# A helical minibinder against a MarR-family regulator

Target, a MarR-family transcriptional regulator from Fulvivirgaceae: MLYSIRDVYRIKNIDIEPNWHFVFLILKDHKTRTMSEMAEAFQLSQPAVVKIINKMKKRGYIDIVQDGHDNRKRQLRLSKKAVDLLPMFETIWSAGQLSIRQMLQDNEQFLAELESLEQQLQHKSFNERILTNLKCQEK

Starting binder, 69 residues: SEKKKEVIELLNQTRKVARKKGKDSKENKKISKILSAIAKILKDENISDEMLDFLEDMLIFILEEILKN

In silico complex, binder last:
């Protein structure tokens, strides 16, 4: 059963992961960032950002621009591959964003009913309700 | 599982960003309710990897919405 944007990527033979989404967006339009700048923007630790960037680089989506021998000034940018594919990714992401908005707008009442259902189950479990109703159905 | 830990970390990240953006609008109340519902679902010890993938998607798109505003 298909549940996620990972399934859309698989169907379309796209080799990116959902958590790379913001890296593409923060580097869009020829922008560069350091690891530290990305960690701050994403509210992530630097090791978490490094892990994501290393995967993206291995798949050819990120270039590292090194300013001489000073590793502290390493700048990250989208590769040509990433720039060329970004319009297709953004089309999929726009469809995903719309889908989530529709679900959340259409489900405001559902979220309230889900809270009510949880309270009812805490008060009397579903198996107890089945057994009670089964007994009432006996003549 | 490692996937469940990653999704919990994403939830915590989303909560931190939401707190930095302030709490003054109806959208922020809706977002807080949604994040609380996701937190409850993540407490299920038997949550499937497919549900974890879907929750990851929700959190990423919610985080995009927060950061865009």
């Amino acid at each position: 059963m298909l549940y996620s944007i990972r399934d859309v990527y698989r169907i379309k033979n796209i080799d990116i992961e959902p958590n790379w989404h913001f890296v593409f967006l923060i580097l869009k339009d020829h922008k560069t960032r350091t690891m530290s700048e990305m960690a701050e923007a994403f509210q992530l630790s630097q090791p978490a950002v490094v892990k994501i960037i290393n995967k993206m680089k291995k798949r050819g989506y990120i270039d590292i621009v090194q300013d001489g021998h000073d590793n502290r000034k390493r700048q990250l940018r989208l590769s040509k591959k990433a720039v060329d594919l970004l319009p297709m990714f953004e089309t999929i992401w726009s469809a995903g964003q719309l889908s989530i908005r529709q679900m959340l707008q259409d489900n405001e009442q559902f979220l309230a009913e889900l809270e009510s259902l949880e309270q009812q189950l805490q008060h009397k479990s579903f198996n107890e309700r089945i057994l009670t109703n089964l007994k009432c159905q006996e003549k | 599982s490692e996937k469940k830990k990653e999704v919990i970390e994403l939830l915590n990240q989303t909560r931190k960003v939401a707190r930095k953006k302030g709490k003054d609008s109806k959208e922020n109340k809706k977002i807080s309710k949604i994040l609380s519902a996701i937190a409850k679902i993540l407490k299920d010890e038997n949550i499937s990897d497919e549900m974890l993938d879907f929750l990851e998607d929700m959190l990423i798109f919610i985080l995009e919405e927060i950061l865009k505003n």

Every structure and binding effect described here was predicted by computation, and none was measured.

The site combined a nonpolar surface with charged margins. In the starting design, binder helix 3 laid I60, F61, L63 and L67 across a surface that included target P18, H21, F22, W93 and I100. Helix 1 met the target around F42, Q43 and L44, while lysines on helix 2 paired with target E108 and E118. Each round introduced mutations into the best design so far.

## Helices 1 and 2 at the margins

In round 1, K30R left predicted affinity about the same. The helix 2 lysine had formed a salt bridge with target E108, whereas arginine, despite its equal charge, only grazed target L104. New packing appeared at binder A37 and M51, but the mutation was not kept.

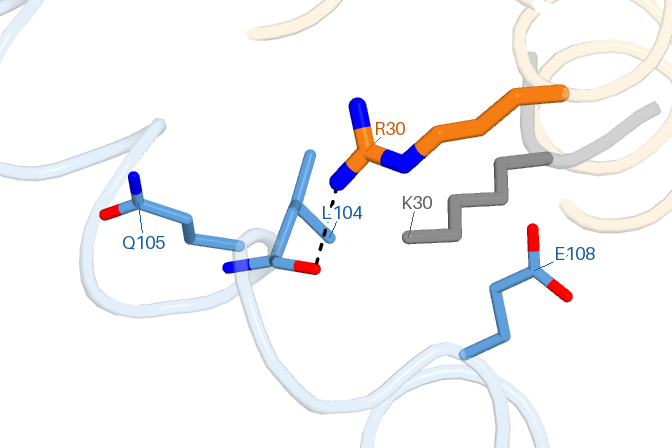
K30R near target L104, Q105 and E108, with the old side chain gray, the new one orange and target residues blue, as in all close-ups. Throughout, dashed lines are the polar contacts of just the one model drawn; the text goes by what most predictions agree on, which may be fewer bonds.

Round 2, L10K+K30R, also came out level in the prediction. L10 on helix 1 had no persistent partner, and its replacement merely brushed target N19 and F22. Binder R30 again lacked the bridge to target E108.

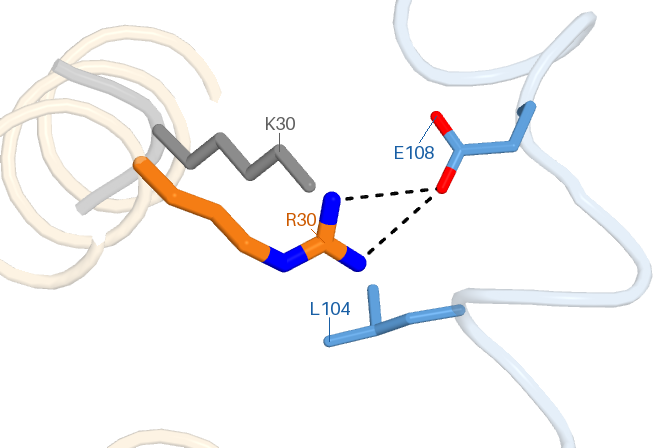
K30R beside target L104 and E108.

Q13F+K40G, in round 3, brought no clear predicted change. Phenylalanine packed against target F42 and Q43 but could not reproduce glutamine's hydrogen bond to the F42 backbone, and glycine gave up the salt bridge to target E118. Other contacts disappeared too, although binder K16 gained a hydrogen bond to target Q43, so the changes may have offset one another.

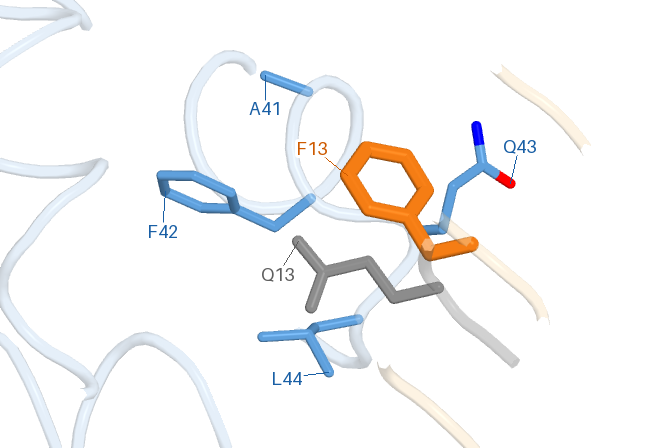
Q13F with target A41, F42, Q43 and L44.

The calculation was similarly indifferent to Q13L+L67Y in round 4. Leucine lay against target F42 and Q43 without the backbone hydrogen bond, while tyrosine took over the existing contact with target F22. The starting sequence remained the best design so far.

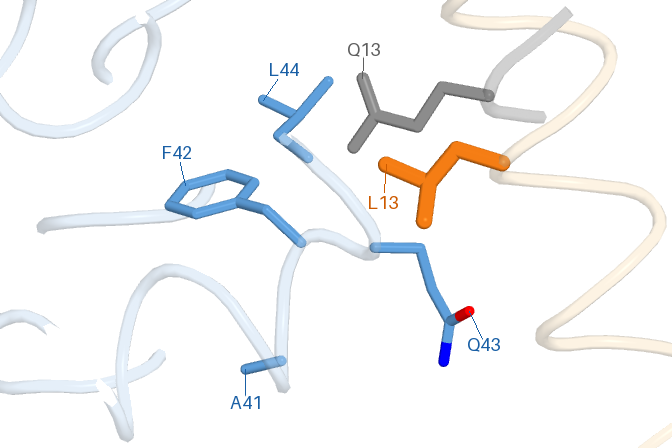
Q13L with target A41, F42, Q43 and L44.

## The end of helix 3

Round 5, K68F, produced a predicted gain and was carried forward. Lysine had made no lasting contact, but phenylalanine rested on target F22, L25 and I26. Covering this nonpolar patch with an aromatic ring probably explained the gain, though binder K33 also acquired a salt bridge to target E108, and binder M51 and F54 added packing.

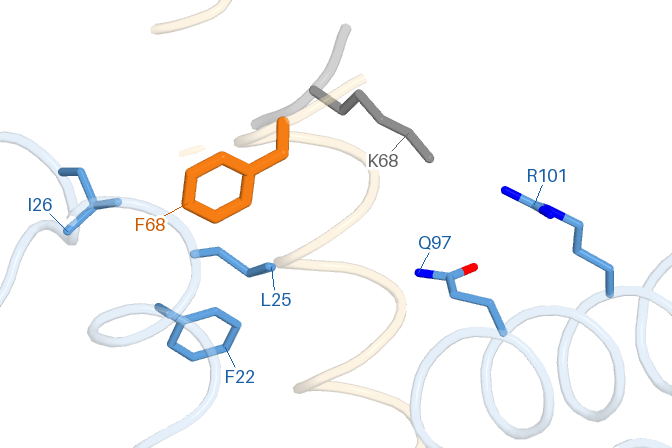
K68F among target F22, L25, I26, Q97 and R101.

In round 6, I34V+F68E came out behind in the prediction. Glutamate abandoned the patch that the ring had covered, and the shorter valine on helix 2 barely reached target L111, against which isoleucine had packed. Both mutations removed nonpolar contact, so either could have contributed.

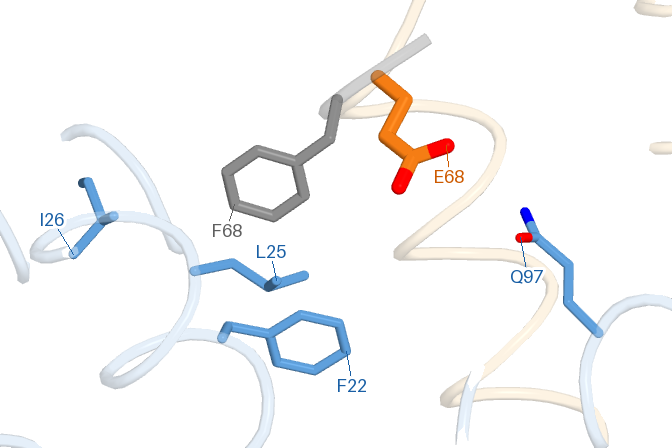
F68E near target F22, L25, I26 and Q97.

L63M+F68E was computed to be unfavorable in round 7. Methionine preserved leucine's contact with target F22, while glutamate again found no stable partner. The recurring loss pointed toward position 68, where a carboxylate would be costly to strip of water against nonpolar side chains. Binder F68 stayed.

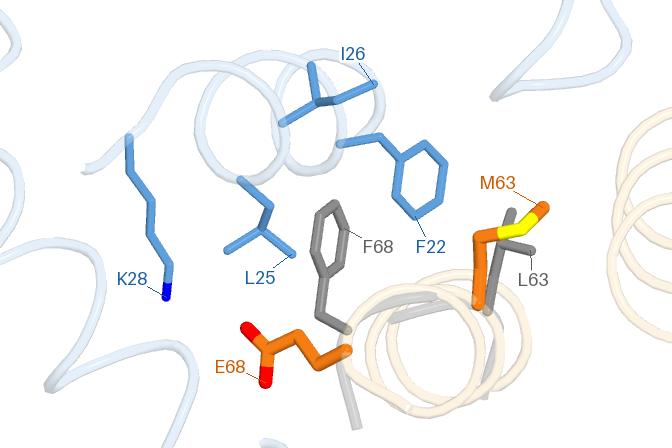
L63M+F68E with target F22, L25, I26 and K28.

## The acidic edge and the nonpolar faces

Predicted affinity increased with K20V+A37K in round 8, and both mutations were retained. Valine surrendered a salt bridge and a backbone hydrogen bond to target E40. On helix 2, alanine had touched target L114, whereas the longer lysine lay along target L111 and paired with E115. Its hydrocarbon stem and charged tip plausibly suited this mixed surface, although the two mutations were not tested separately.

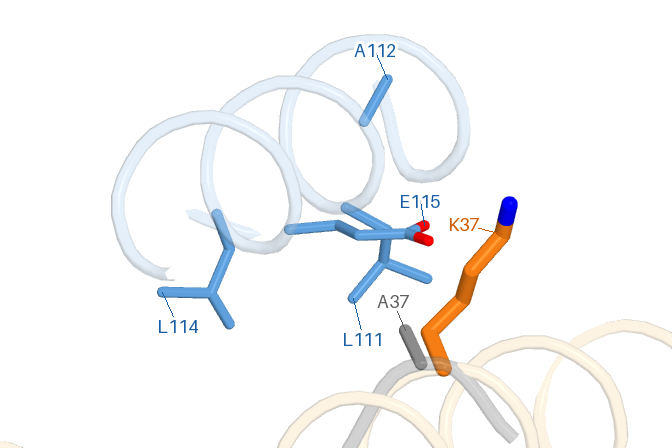
A37K beside target L111, A112, L114 and E115.

Round 9, I34Q+F54Y, gave a large predicted loss. Binder F54 had nestled against target I100, M103 and F110, and binder I34 had skimmed target L104, N107 and L111. The variant could not be placed reliably on the target, so its contacts were unknown. Polar groups in these largely nonpolar surroundings may have disturbed either the interface or the binder's own fold.

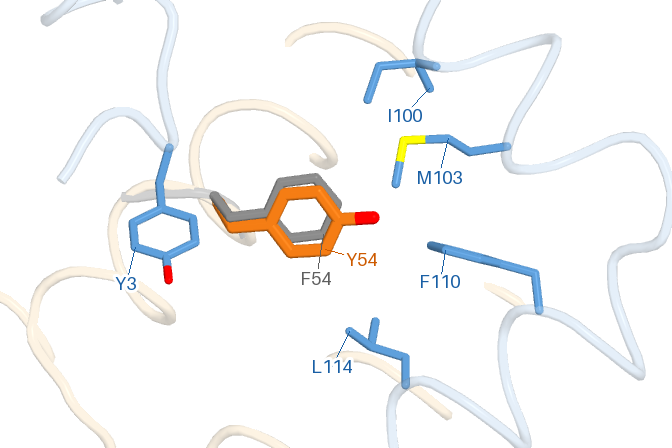
F54Y, overlaid on the earlier design's pose, with target Y3, I100, M103, F110 and L114.

The double reversion K37A+F68K was strongly disfavored by the calculation in round 10. Neither restored residue held onto the target. Position 37 lost target L111 and E115, and position 68 lost target F22, L25 and I26, consistent with these contacts having supported the earlier gains.

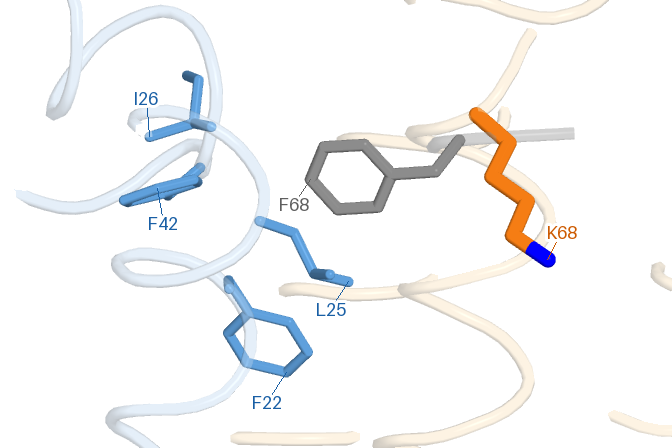
F68K near target F22, L25, I26 and F42.

With M58I+F68E in round 11, predicted affinity decreased. This time glutamate formed a salt bridge with target R101, but it still vacated the nonpolar patch. Isoleucine kept methionine's contact with target F110 while losing target I100 and L104. The new charge pair apparently could not repay the missing packing, and the round 8 design stood.

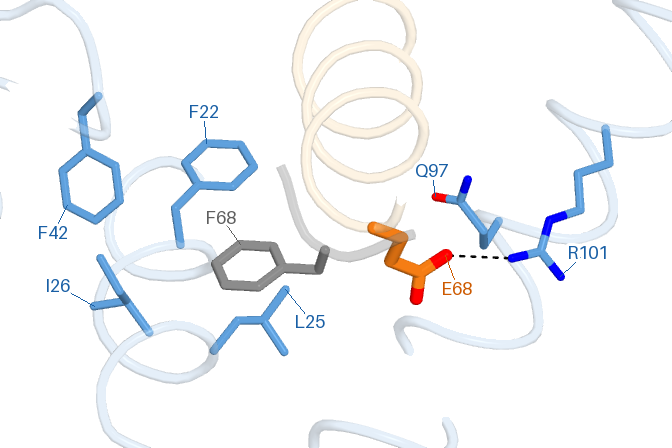
F68E among target F22, L25, I26, F42, Q97 and R101.

## Polar contacts along the helices and loop

In round 12, D44N+E64Q came out ahead in the prediction and became the best design so far. The loop aspartate had been disengaged, whereas asparagine hydrogen-bonded to the backbone of target E118 and packed against E118 and Q122. Glutamine retained the hydrogen bond to target H21 and extended its packing to target F22. Neutral amides may have been easier to accommodate than acids beside a glutamate and a nonpolar patch, but their individual shares were unresolved.

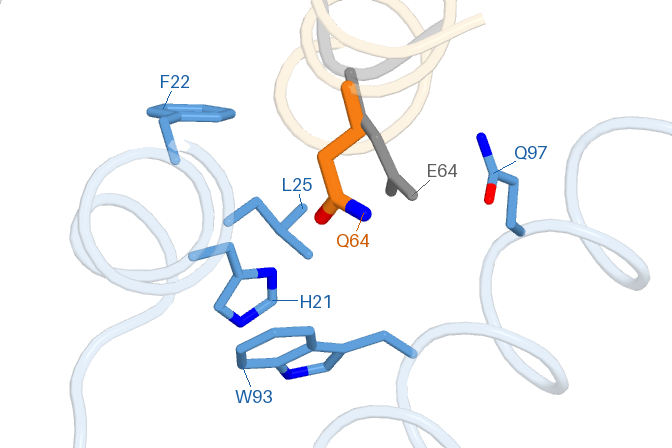
E64Q with target H21, F22, L25, W93 and Q97.

E56I+F68M caused a steep predicted loss in round 13. Isoleucine removed the salt bridge to target R6, and methionine reached only L25 of the target patch, leaving F22 and I26. The binder also shifted, losing contacts at its K33, M51 and F54. A flexible nonpolar chain may have been a poor substitute for the ring, though the missing charge could also have mattered.

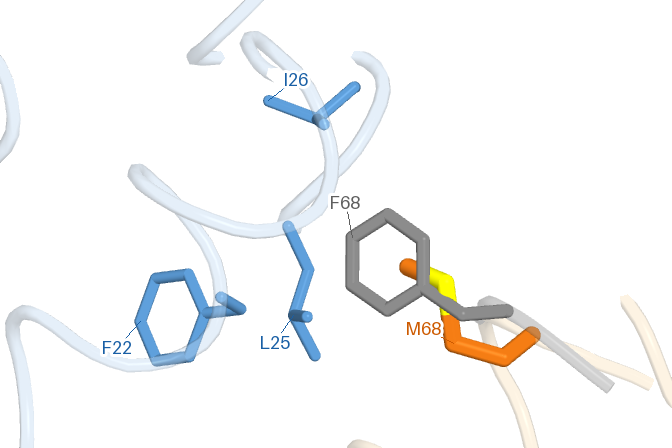
F68M against target F22, L25 and I26.

Round 14, Q13V+K33W, also fell far behind in the prediction. Valine still touched target L44 but lost the hydrogen bond to the target F42 backbone, and tryptophan lay against target E108 without lysine's salt bridge. Position 13 had shed that hydrogen bond in rounds 3 and 4 without a net penalty, so the bulky tryptophan or valine's poor helix-forming tendency seemed likelier causes.

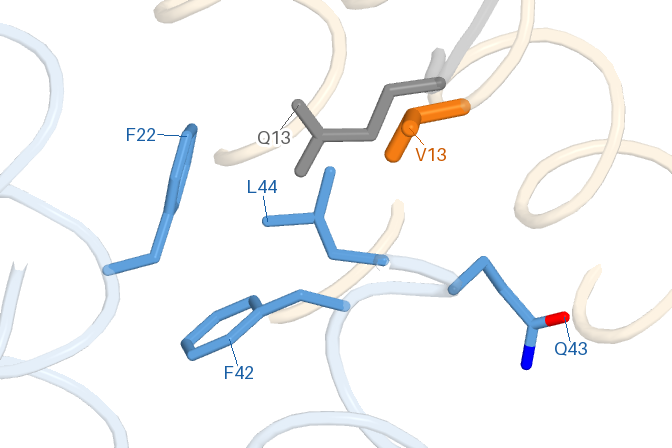
Q13V near target F22, F42, Q43 and L44.

The calculation favored K16R+M51D in round 15, and both mutations were adopted. Arginine kept lysine's packing against target Q43 and added a hydrogen bond to its backbone. Aspartate gave up methionine's contacts with target L114 and E118 and only grazed target L121. The binder settled into a different position, where its K37 reached target L114 and E118 and its I41 met target L117. This rearrangement may have mattered more than any contact made by aspartate itself.

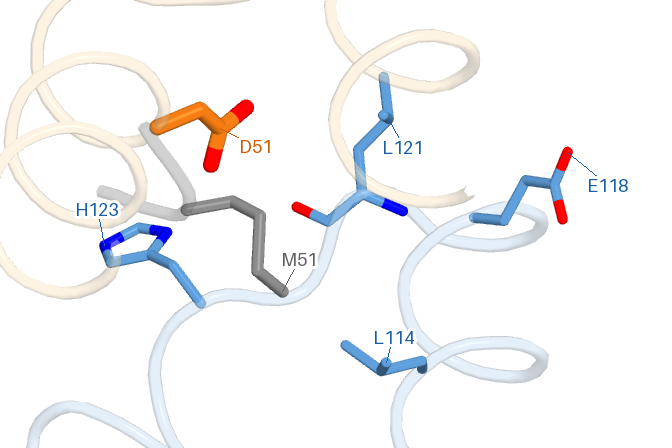
M51D with target L114, E118, L121 and H123.

## The rim and the region around target F42

Round 16, E50D, was computed to be neutral and was set aside. Neither acid engaged the target steadily from this position early in helix 3, so shortening the side chain presumably had little to disturb.

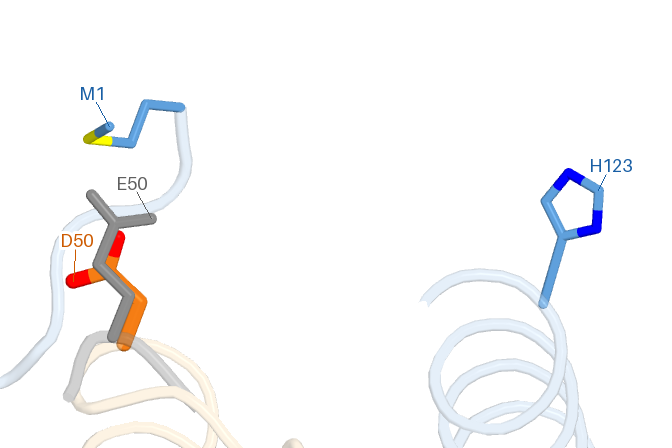
E50D near target M1 and H123.

Predicted affinity held steady with K40N in round 17. Lysine had packed against target E118, which asparagine scarcely reached. That contact appeared dispensable, but with nothing gained, binder K40 remained.

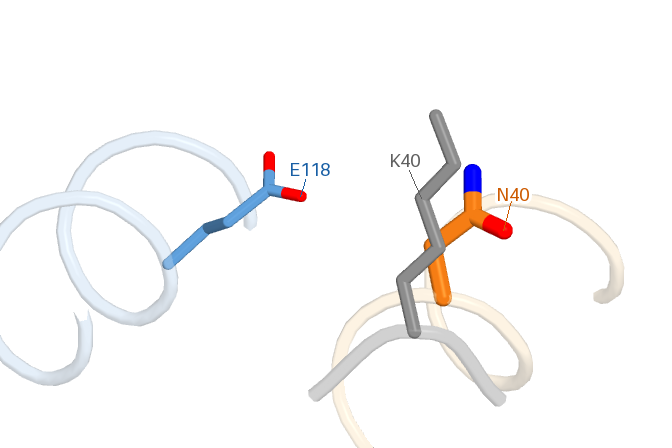
K40N beside target E118.

In round 18, the reversion R16K made no appreciable difference to the prediction. Lysine still lay against target Q43, without the backbone hydrogen bond. Because this variant retained binder D51, it suggested that M51D had supplied most of the gain in round 15. The best design so far kept R16.

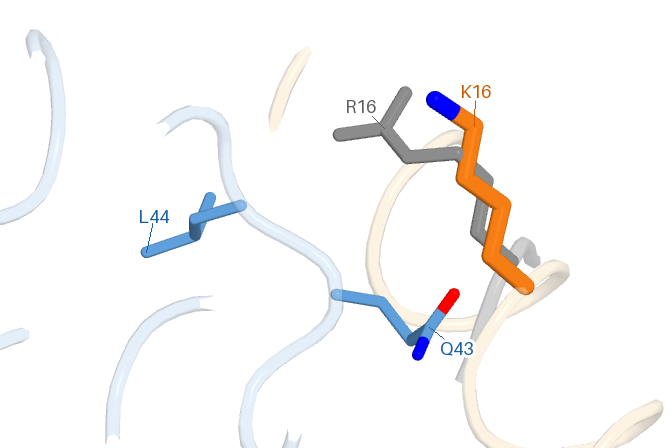
R16K with target Q43 and L44.

L63F was disfavored by the calculation in round 19 and was discarded. Leucine had touched target F22, and phenylalanine reached both F22 and F42. However, binder L67 lost target F22 and binder I60 lost target N19, suggesting that the larger ring crowded its neighbors.

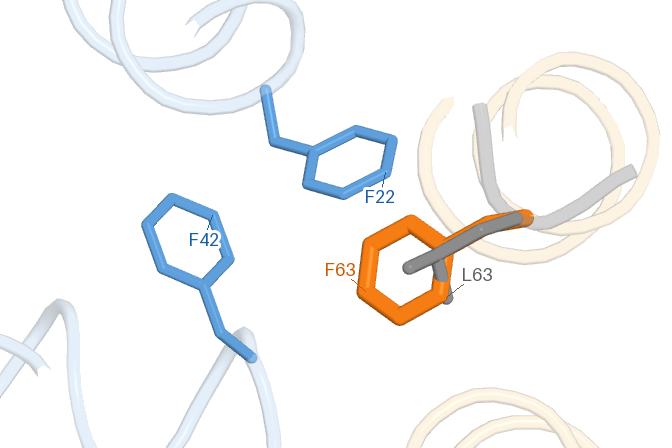
L63F against target F22 and F42.

## The assembled interface

The best design overall emerged from round 15 and carried K16R+K20V+A37K+D44N+M51D+E64Q+K68F. It came out far ahead of the start in the prediction, with a confidently modelled interface.

Final binder: SEKKKEVIELLNQTRRVARVKGKDSKENKKISKILSKIAKILKNENISDEDLDFLEDMLIFILQEILFN

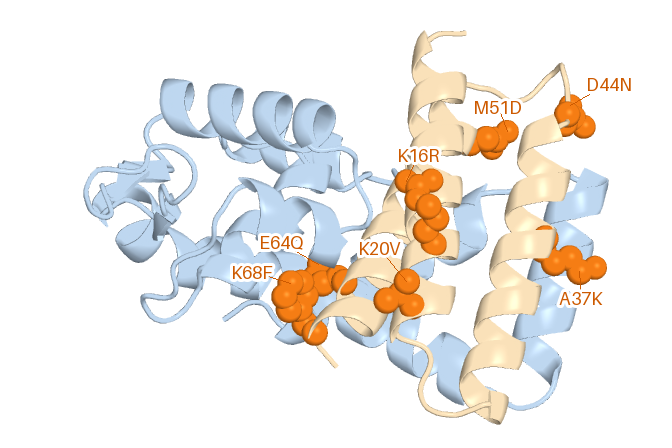
The whole final complex, with the target pale blue, the binder pale orange and side chains that differ from the start as orange spheres.

The predictions favored a continuous nonpolar face on binder helix 3. M58 met target F110 and L114, F61 lay against target W93 and I100, and I60, L63 and L67 gathered around target F22. The clearest preference was for phenylalanine at binder position 68, covering target F22, L25 and I26. At position 63, leucine was preferred to phenylalanine.

Around this face, the favored designs matched polar groups to their surroundings. Binder K37 paired with target E115 and E118, binder E56 paired with target R6, and binder D57 hydrogen-bonded to the backbone of target I5. Neutral amides occupied binder positions 44 and 64, and aspartate replaced methionine at 51. These preferences were less certain, since they rested mainly on paired mutations, and D57 was never varied. Binder positions 16, 30, 40 and 50 tolerated the replacements tried.

The calculation disfavored every variant that removed F68, along with the pair that put polar groups at binder positions 34 and 54 and the pair Q13V+K33W. Broadly, it favored covering the target's nonpolar patches without crowding them and keeping charged side chains at the margins.